# Mutating a minibinder against a SCAN box protein

The target is a SCAN box domain-containing protein from Plakobranchidae.

Target sequence: MKRYHLTEDGYRRKLRTCKPAEGESPDMFIVRIVTFLDRWIELSKTDKSYEKLKDLIVREQFMDACPEDLATSLREKDLPTLERVAKEADFFLKARNRKLCDQLRKVFQGNAQRRIDCAAA

Starting binder sequence: NEEEDDRELAGYLKILERLKKQAAKVIKALRKAPKSQRLRKRAVDLLAGVQKVMVIVSEYPGMPKDLMEELDERQMALLDEAVAAWGAKN

Computed backbone of the complex, before any changes:
């Protein structure tokens, strides 16, 4: 029997990473997207007010962009506001002499100026 | 009222089971005729219906957690089978 990662985080990752399959129609793909979103929200037990859903979505979008160690640290602290999340993320990075985008920018290899700034890793 | 909620939940669970069975039949037929626009549209409509009823049942406080997990697994399996049916033929 196949397990589908039927947890809050599992559905969130499905929502974030799903792509249309070969030959899949737009309406079928939208059904899958809506399904992943709805299951994520239900398992998160978040109030369905606009403000609470906005906070959940922005917070998780931010954490997905973070290095795994930063995201883990932030989840452990259960911070009450996005402002506090940003402050703690900044503190975490400064203590380690890192930038939020260092690893992602190195992968994309964009700017020579960025490479010079990030060489101290 | 708790008794009313339990009766409503049972009714939605029956609807859900019927929709999942109909979706499975349509998806099976679609694998044999993957270009059928009628079967494609019907599969999408049935799976959208499944998703809506899944949300409804998940909101009842009397919904057992282990049953909800089984329903989630079945729903994901149906979605995988549908996607496979769309991409099965060249």

All structures and effects on binding described here are computed predictions, not laboratory measurements.

## A77G/A82Q

Problem: May I ask whether A77G/A82Q is bad news for the starting binder?

Solution: Yes, it is predicted to be very bad news. In binder helix 3, A77 has no steady target contact and A82 only grazes target M28. The candidate cannot be placed reliably, so its contacts offer no explanation, though glycine may loosen the helix and glutamine may crowd M28. The starting design remains the template, the best design so far and the base for further mutations.

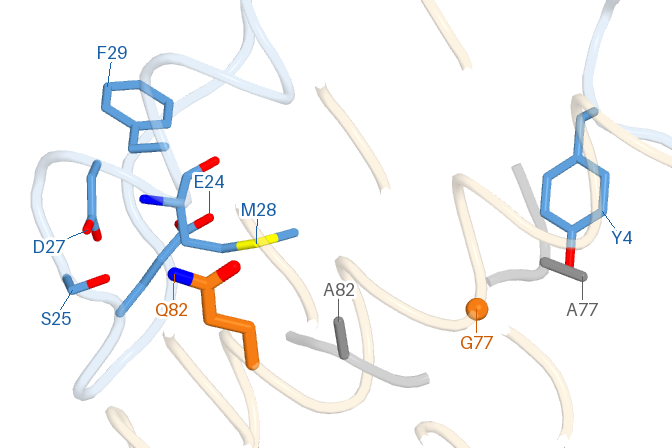
A82Q and A77G laid onto the starting pose near target Y4, E24 and M28, with old side chains gray, new ones orange and target residues blue. Only one of the repeated predictions is pictured each time, with dashes for its possible hydrogen bonds; some don't hold up in repeat predictions, and the text doesn't count them.

## A77R/W86M

Problem: Determine whether A77R/W86M retains, exceeds, or falls short of the template's binding.

Solution: Its predicted binding far exceeds the template's. In helix 3, M86 keeps tryptophan's packing on target E24 and M28 but leaves G23, while R77 brushes target K2. Binder R40 gains a hydrogen bond to the target's G23 backbone, binder V83 reaches M28, and binder Q51 leaves target V34. Flexible methionine may let its neighbors settle closer, although neither mutation is tested alone. This candidate becomes the template.

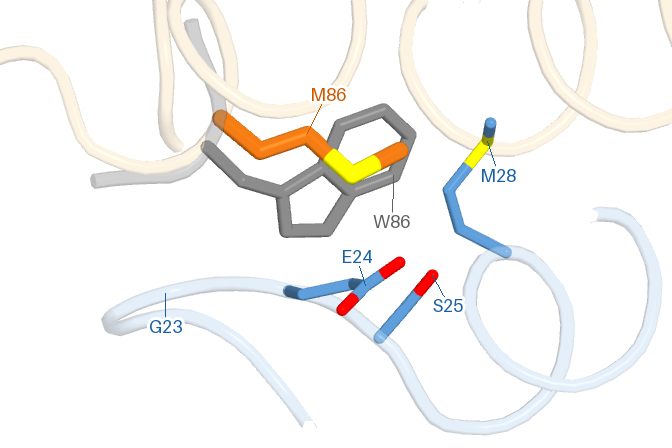
W86M beside target G23, E24, S25 and M28.

## R40A/A48G

Problem: Could you say whether the binder attaches better after R40A/A48G?

Solution: No, it is predicted to attach less well. In helix 2, A40 cannot make arginine's hydrogen bond to target G23, while G48 grazes target V31 as alanine does. Binder V83 also loses target M28 and R32. Both the missing bond and glycine's weak helix preference may contribute.

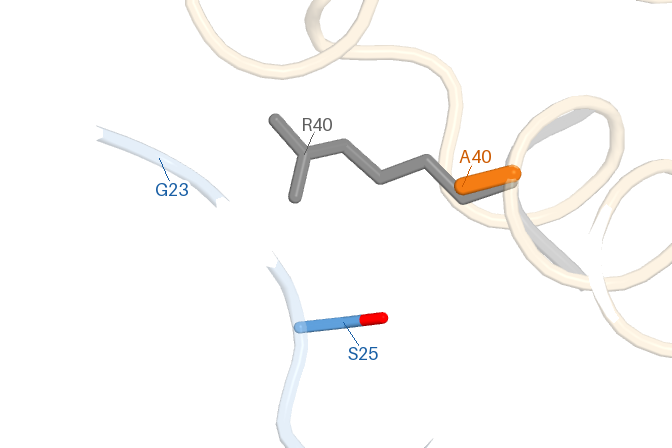
R40A near target G23 and S25.

## V44A/V83I

Problem: In which direction does V44A/V83I push binding?

Solution: Downward, in the prediction. A44 in helix 2 still rests on target D27 and M28. I83 in helix 3 keeps target E24, M28 and R32 and adds A21, and binder D80 gains a hydrogen bond to target Y4. These contacts do not explain the decline.

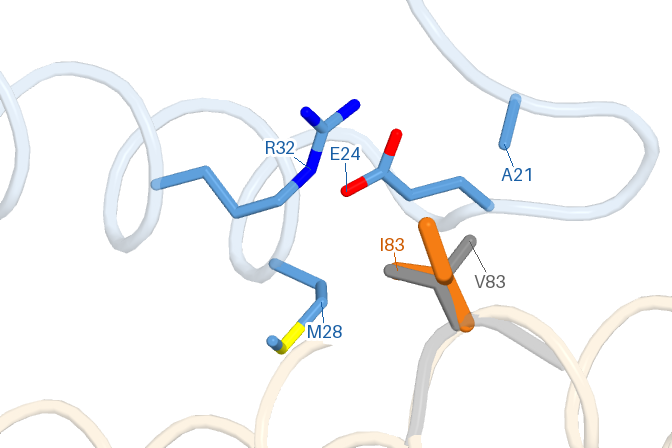
V83I among target A21, E24, M28 and R32.

## E59V/M76I

Problem: Is E59V/M76I bad news for binding, if you don't mind my asking?

Solution: Yes, computed binding is far weaker. E59V in helix 2 removes a salt bridge to target K48, along with a like-charge approach to target E42. In helix 3, I76 keeps target L6 and Y11 but loses F36, perhaps because branched isoleucine lacks methionine's reach. Either the lost bridge or the lost packing could be responsible.

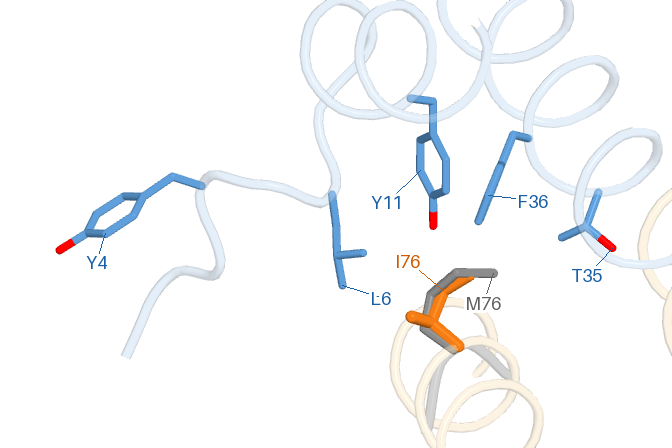
M76I with target L6, Y11 and F36.

## D72M/Q75H

Problem: Does D72M/Q75H retain, exceed, or fall short of the template's binding?

Solution: It is predicted to fall short. In helix 3, M72 trades a salt bridge with target R39 for packing on Y11 and R39. H75 packs on target T35, where glutamine only skims T35 and R39. Binder L79 gains target M28, but binder M76 and V83 lose target L6 and R32, respectively. The new packing apparently fails to repay the losses.

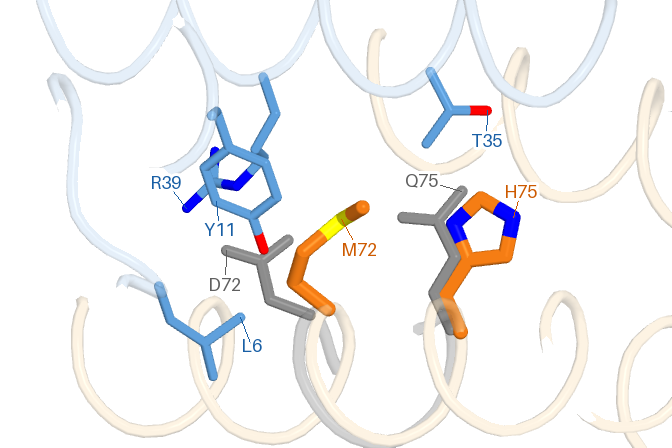
D72M and Q75H facing target Y11, T35 and R39.

## D72Q/E73W

Problem: Would you kindly say whether D72Q/E73W makes the binder attach better?

Solution: No, modelled attachment is weaker. In helix 3, neutral Q72 lies against target R39 without aspartate's salt bridge, and W73 packs on target L6 just as glutamate does. The candidate seems to give up a charge pair while its large new ring finds no extra partner.

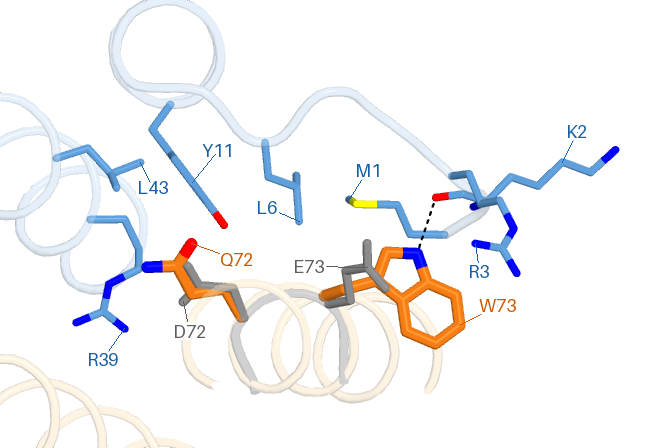
D72Q and E73W near target L6, Y11 and R39.

## Q51N/D72S

Problem: Which way does Q51N/D72S move binding?

Solution: Predicted binding moves upward. N51 in helix 2 keeps glutamine's packing on target T35 and hydrogen bond to D38, and adds a bond to R39. S72 in helix 3 gives up the R39 salt bridge and only brushes target Y11 and R39. Meanwhile binder M54 packs on R39, and binder Q75 hydrogen-bonds to it and settles on T35.

The salt bridge thus looks dispensable when target R39 finds other partners, though the credit belongs to the mutations as a pair. This candidate becomes the template.

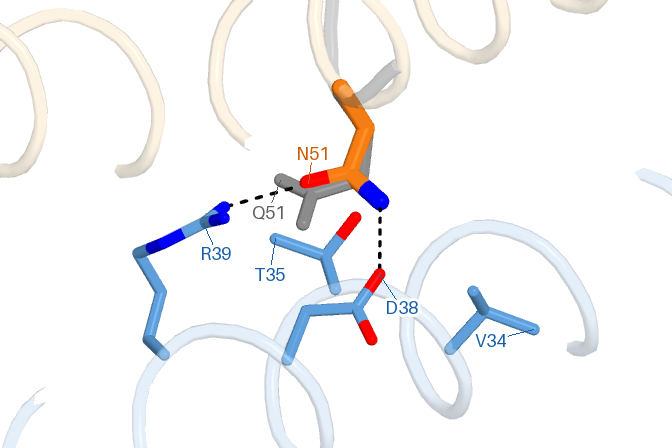
Q51N beside target T35, D38 and R39.

## L47V/E59R

Problem: I would like to ask whether L47V/E59R is bad news for binding.

Solution: Yes, the prediction is bad news. In helix 2, V47 still packs on target M28, but R59 replaces the salt bridge to target K48 with a meeting of positive charges. Binder A48 and M86 gain target V31 and S25, respectively, while binder V83 loses target M28 and R32. Repulsion is a plausible cause, though the shorter valine may share the blame.

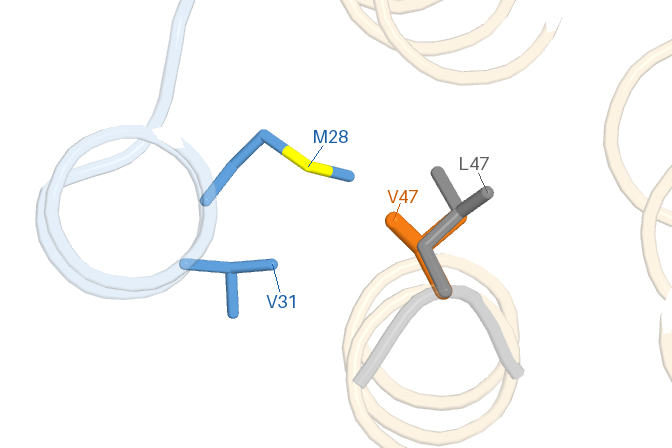
L47V next to target M28 and V31.

## V55Y/V83N

Problem: Decide whether V55Y/V83N retains, exceeds, or falls short of the template's binding.

Solution: It falls far short in the prediction. In helix 2, Y55 packs on target K48 instead of D38. In helix 3, N83 keeps target E24 and M28 and hydrogen-bonds to E24, but loses R32. Binder A82 and M86 also let go of M28 and E24, respectively. The new bond appears a poor substitute for compact nonpolar packing.

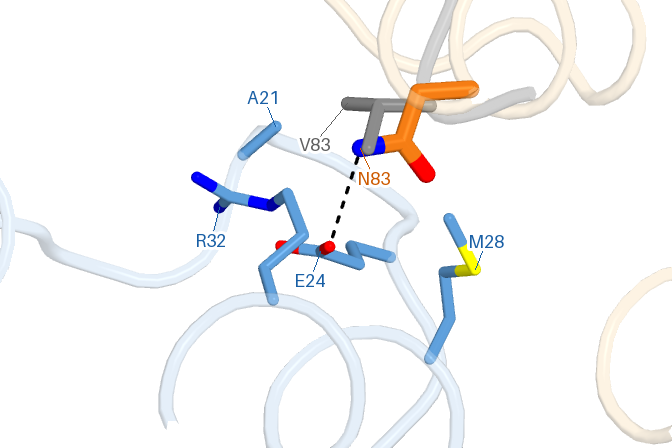
V83N with target E24, M28 and R32.

## L47F/V83E

Problem: Could you tell me whether the binder attaches better with L47F/V83E?

Solution: No, it is expected to attach far less well. F47 in helix 2 stays on target M28, but E83 in helix 3 exchanges target E24, M28 and R32 for A21 alone. Nearby binder L79, A82 and M86 also lose packing, despite gains earlier in the helix. A charge probably sits badly where valine packs, and phenylalanine's bulk may add strain.

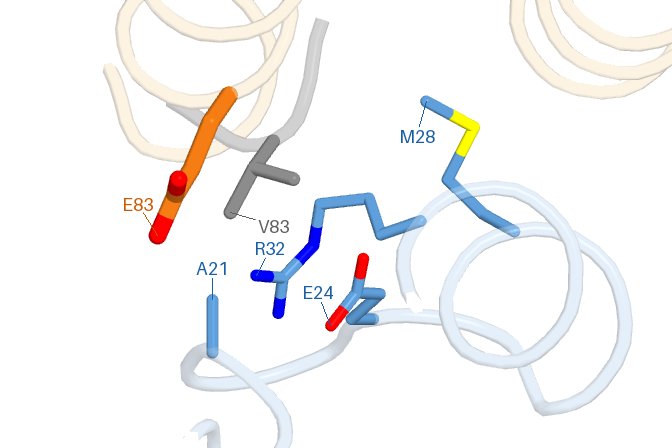
V83E near target A21, E24, M28 and R32.

## A48M/D80S

Problem: In which direction does A48M/D80S push binding?

Solution: Nowhere; predicted binding stays about level. M48 in helix 2 packs on target V31, which alanine only grazes, and S80 in helix 3 keeps aspartate's contact with target Y4. Both positions seem tolerant, and the template is unchanged.

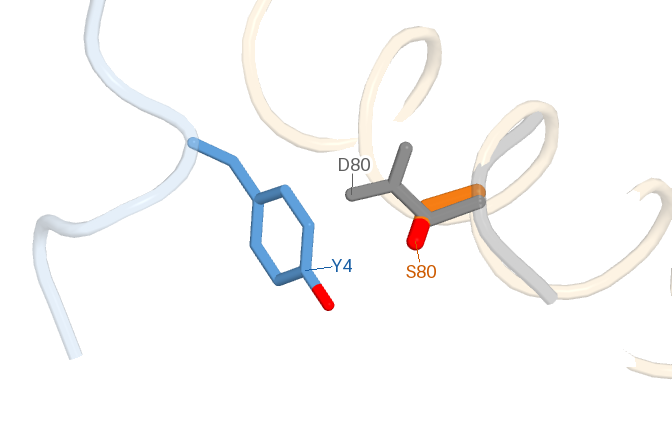
D80S beside target Y4.

## N51H/M76V

Problem: Might N51H/M76V be bad news for binding?

Solution: Yes, predicted binding drops sharply. H51 in helix 2 holds target T35 and D38 but loses the hydrogen bond to R39, and binder M54 and Q75 lose R39 too. V76 in helix 3 keeps target Y4 and Y11 but, like isoleucine, misses F36. Both losses plausibly matter.

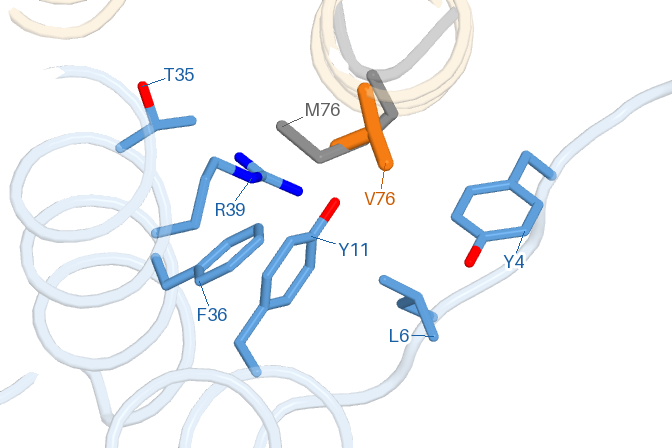
M76V among target Y4, Y11 and F36.

## L79W/D80Y

Problem: Determine whether L79W/D80Y retains, exceeds, or falls short of the template's binding.

Solution: Its computed binding falls far short. In the template's helix 3, L79 lies on target R32 and T35, and D80 on target Y4. The candidate has no trustworthy bound arrangement, so crowding by the large aromatic rings is only a guess.

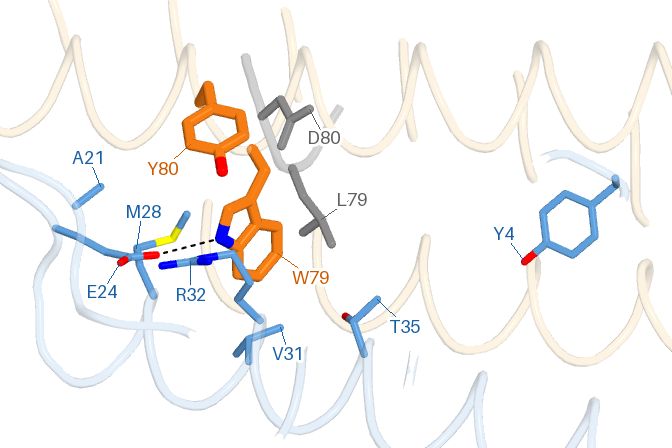
L79W and D80Y near target Y4, R32 and T35.

## E73H/L79R

Problem: Please say whether the binder attaches better after E73H/L79R.

Solution: No, predicted attachment is much weaker. In helix 3, H73 merely brushes target L6, whereas glutamate packs on Y4 and L6. R79 keeps target R32 and T35 and adds a hydrogen bond to T35, but binder Q75 loses its packing on T35 and binder V83 on R32. A positive charge beside R32 may be costly, as may the loosening at binder position 73.

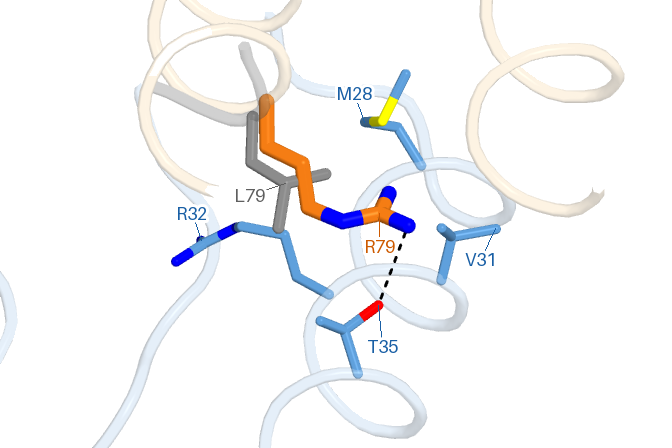
L79R facing target R32 and T35.

## A48R/D80E

Problem: Where does A48R/D80E send binding?

Solution: Nowhere much, by the prediction. R48 in helix 2 turns a light touch on target V31 into packing, while E80 and M76 in helix 3 lose target Y4. These changes may be minor or may cancel, and the template stays.

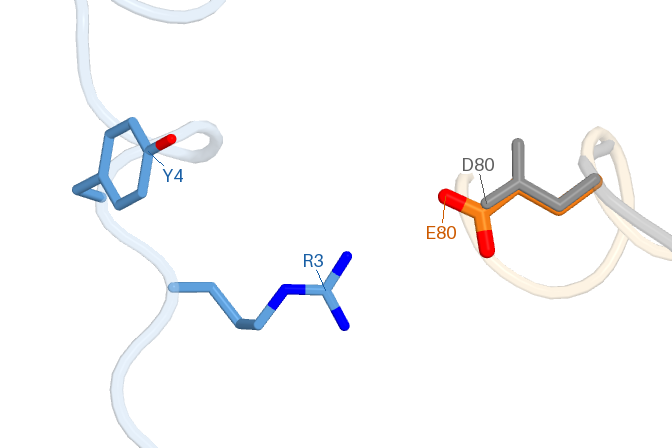
D80E near target R3 and Y4.

## V44A/A48R

Problem: May I ask whether V44A/A48R is bad news for binding?

Solution: No, the prediction is neither good nor bad. In helix 2, A44 keeps target D27 and M28. R48 packs on target V31 and forms a salt bridge with D27, perhaps offset by binder D45 nearing that same negative charge. The result hints that V83I drives the earlier V44A/V83I decline, unless R48 compensates for V44A here. Neither mutation is kept.

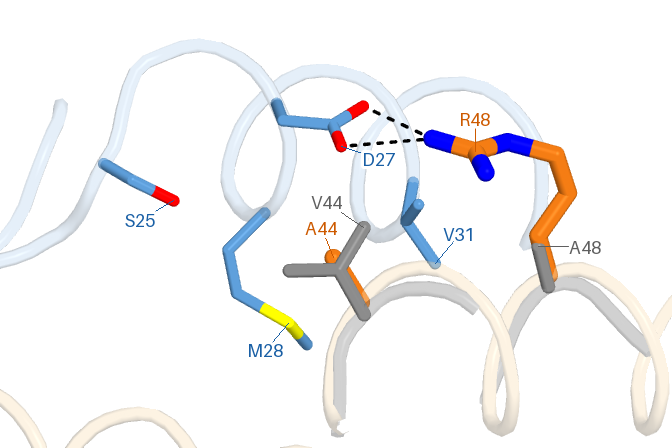
V44A and A48R beside target D27, M28 and V31.

## E69D/S72A

Problem: Does E69D/S72A retain, exceed, or fall short of the template's binding?

Solution: It roughly retains the predicted binding. In helix 3, D69 grazes target L43 where glutamate has no steady contact, and A72 skims target Y11 and R39 as serine does. The serine hydroxyl therefore seems unimportant. The template stands.

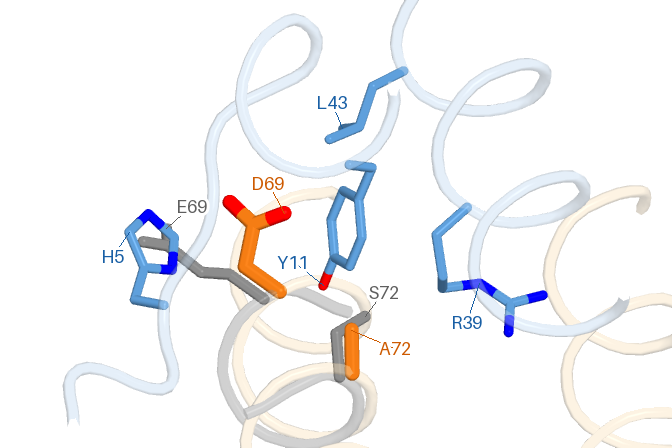
S72A and E69D near target Y11, R39 and L43.

## What this target wants from a binder

The best design in these predictions is Q51N/D72S/A77R/W86M, which is far ahead of the start and has a confidently modelled interface.

Final binder sequence: NEEEDDRELAGYLKILERLKKQAAKVIKALRKAPKSQRLRKRAVDLLAGVNKVMVIVSEYPGMPKDLMEELSERQMRLLDEAVAAMGAKN

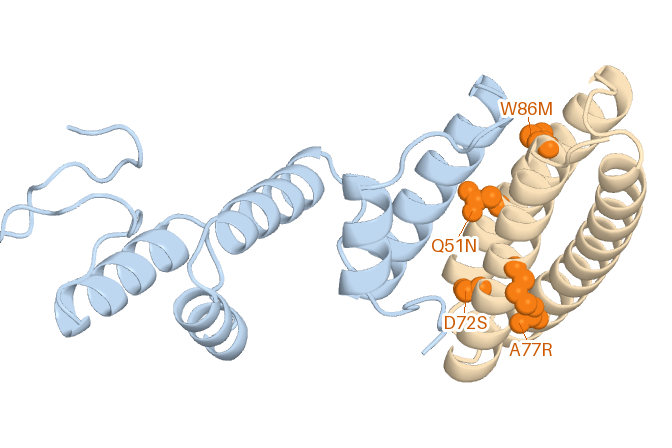
The final complex, with the target pale blue, the binder pale orange and side chains that differ from the start as orange spheres.

The predictions favor moderately sized nonpolar side chains along binder helix 3: M76 reaching target Y4, Y11 and F36, L79 on target R32 and T35, V83 on target E24, M28 and R32, and M86 on E24 and M28. Binder V44, L47 and A82 complete the packing around M28.

They also favor well-placed polar partners. Binder N51 hydrogen-bonds to target D38 and R39, with binder M54 and Q75 supporting R39 and a small residue at binder position 72. Binder R40 bonds to the target's G23 backbone, and acidic binder E59 pairs with target K48. Binder position 48 accepts methionine or arginine, and position 80 serine or glutamate, without evident gain.

The predictions disfavor candidates with glycine in these helices, branched residues at binder position 76, tryptophan or arginine at 79, replacements for V83, or loss of the acid at 59. Because the mutations all come in pairs, each single-position preference remains an inference.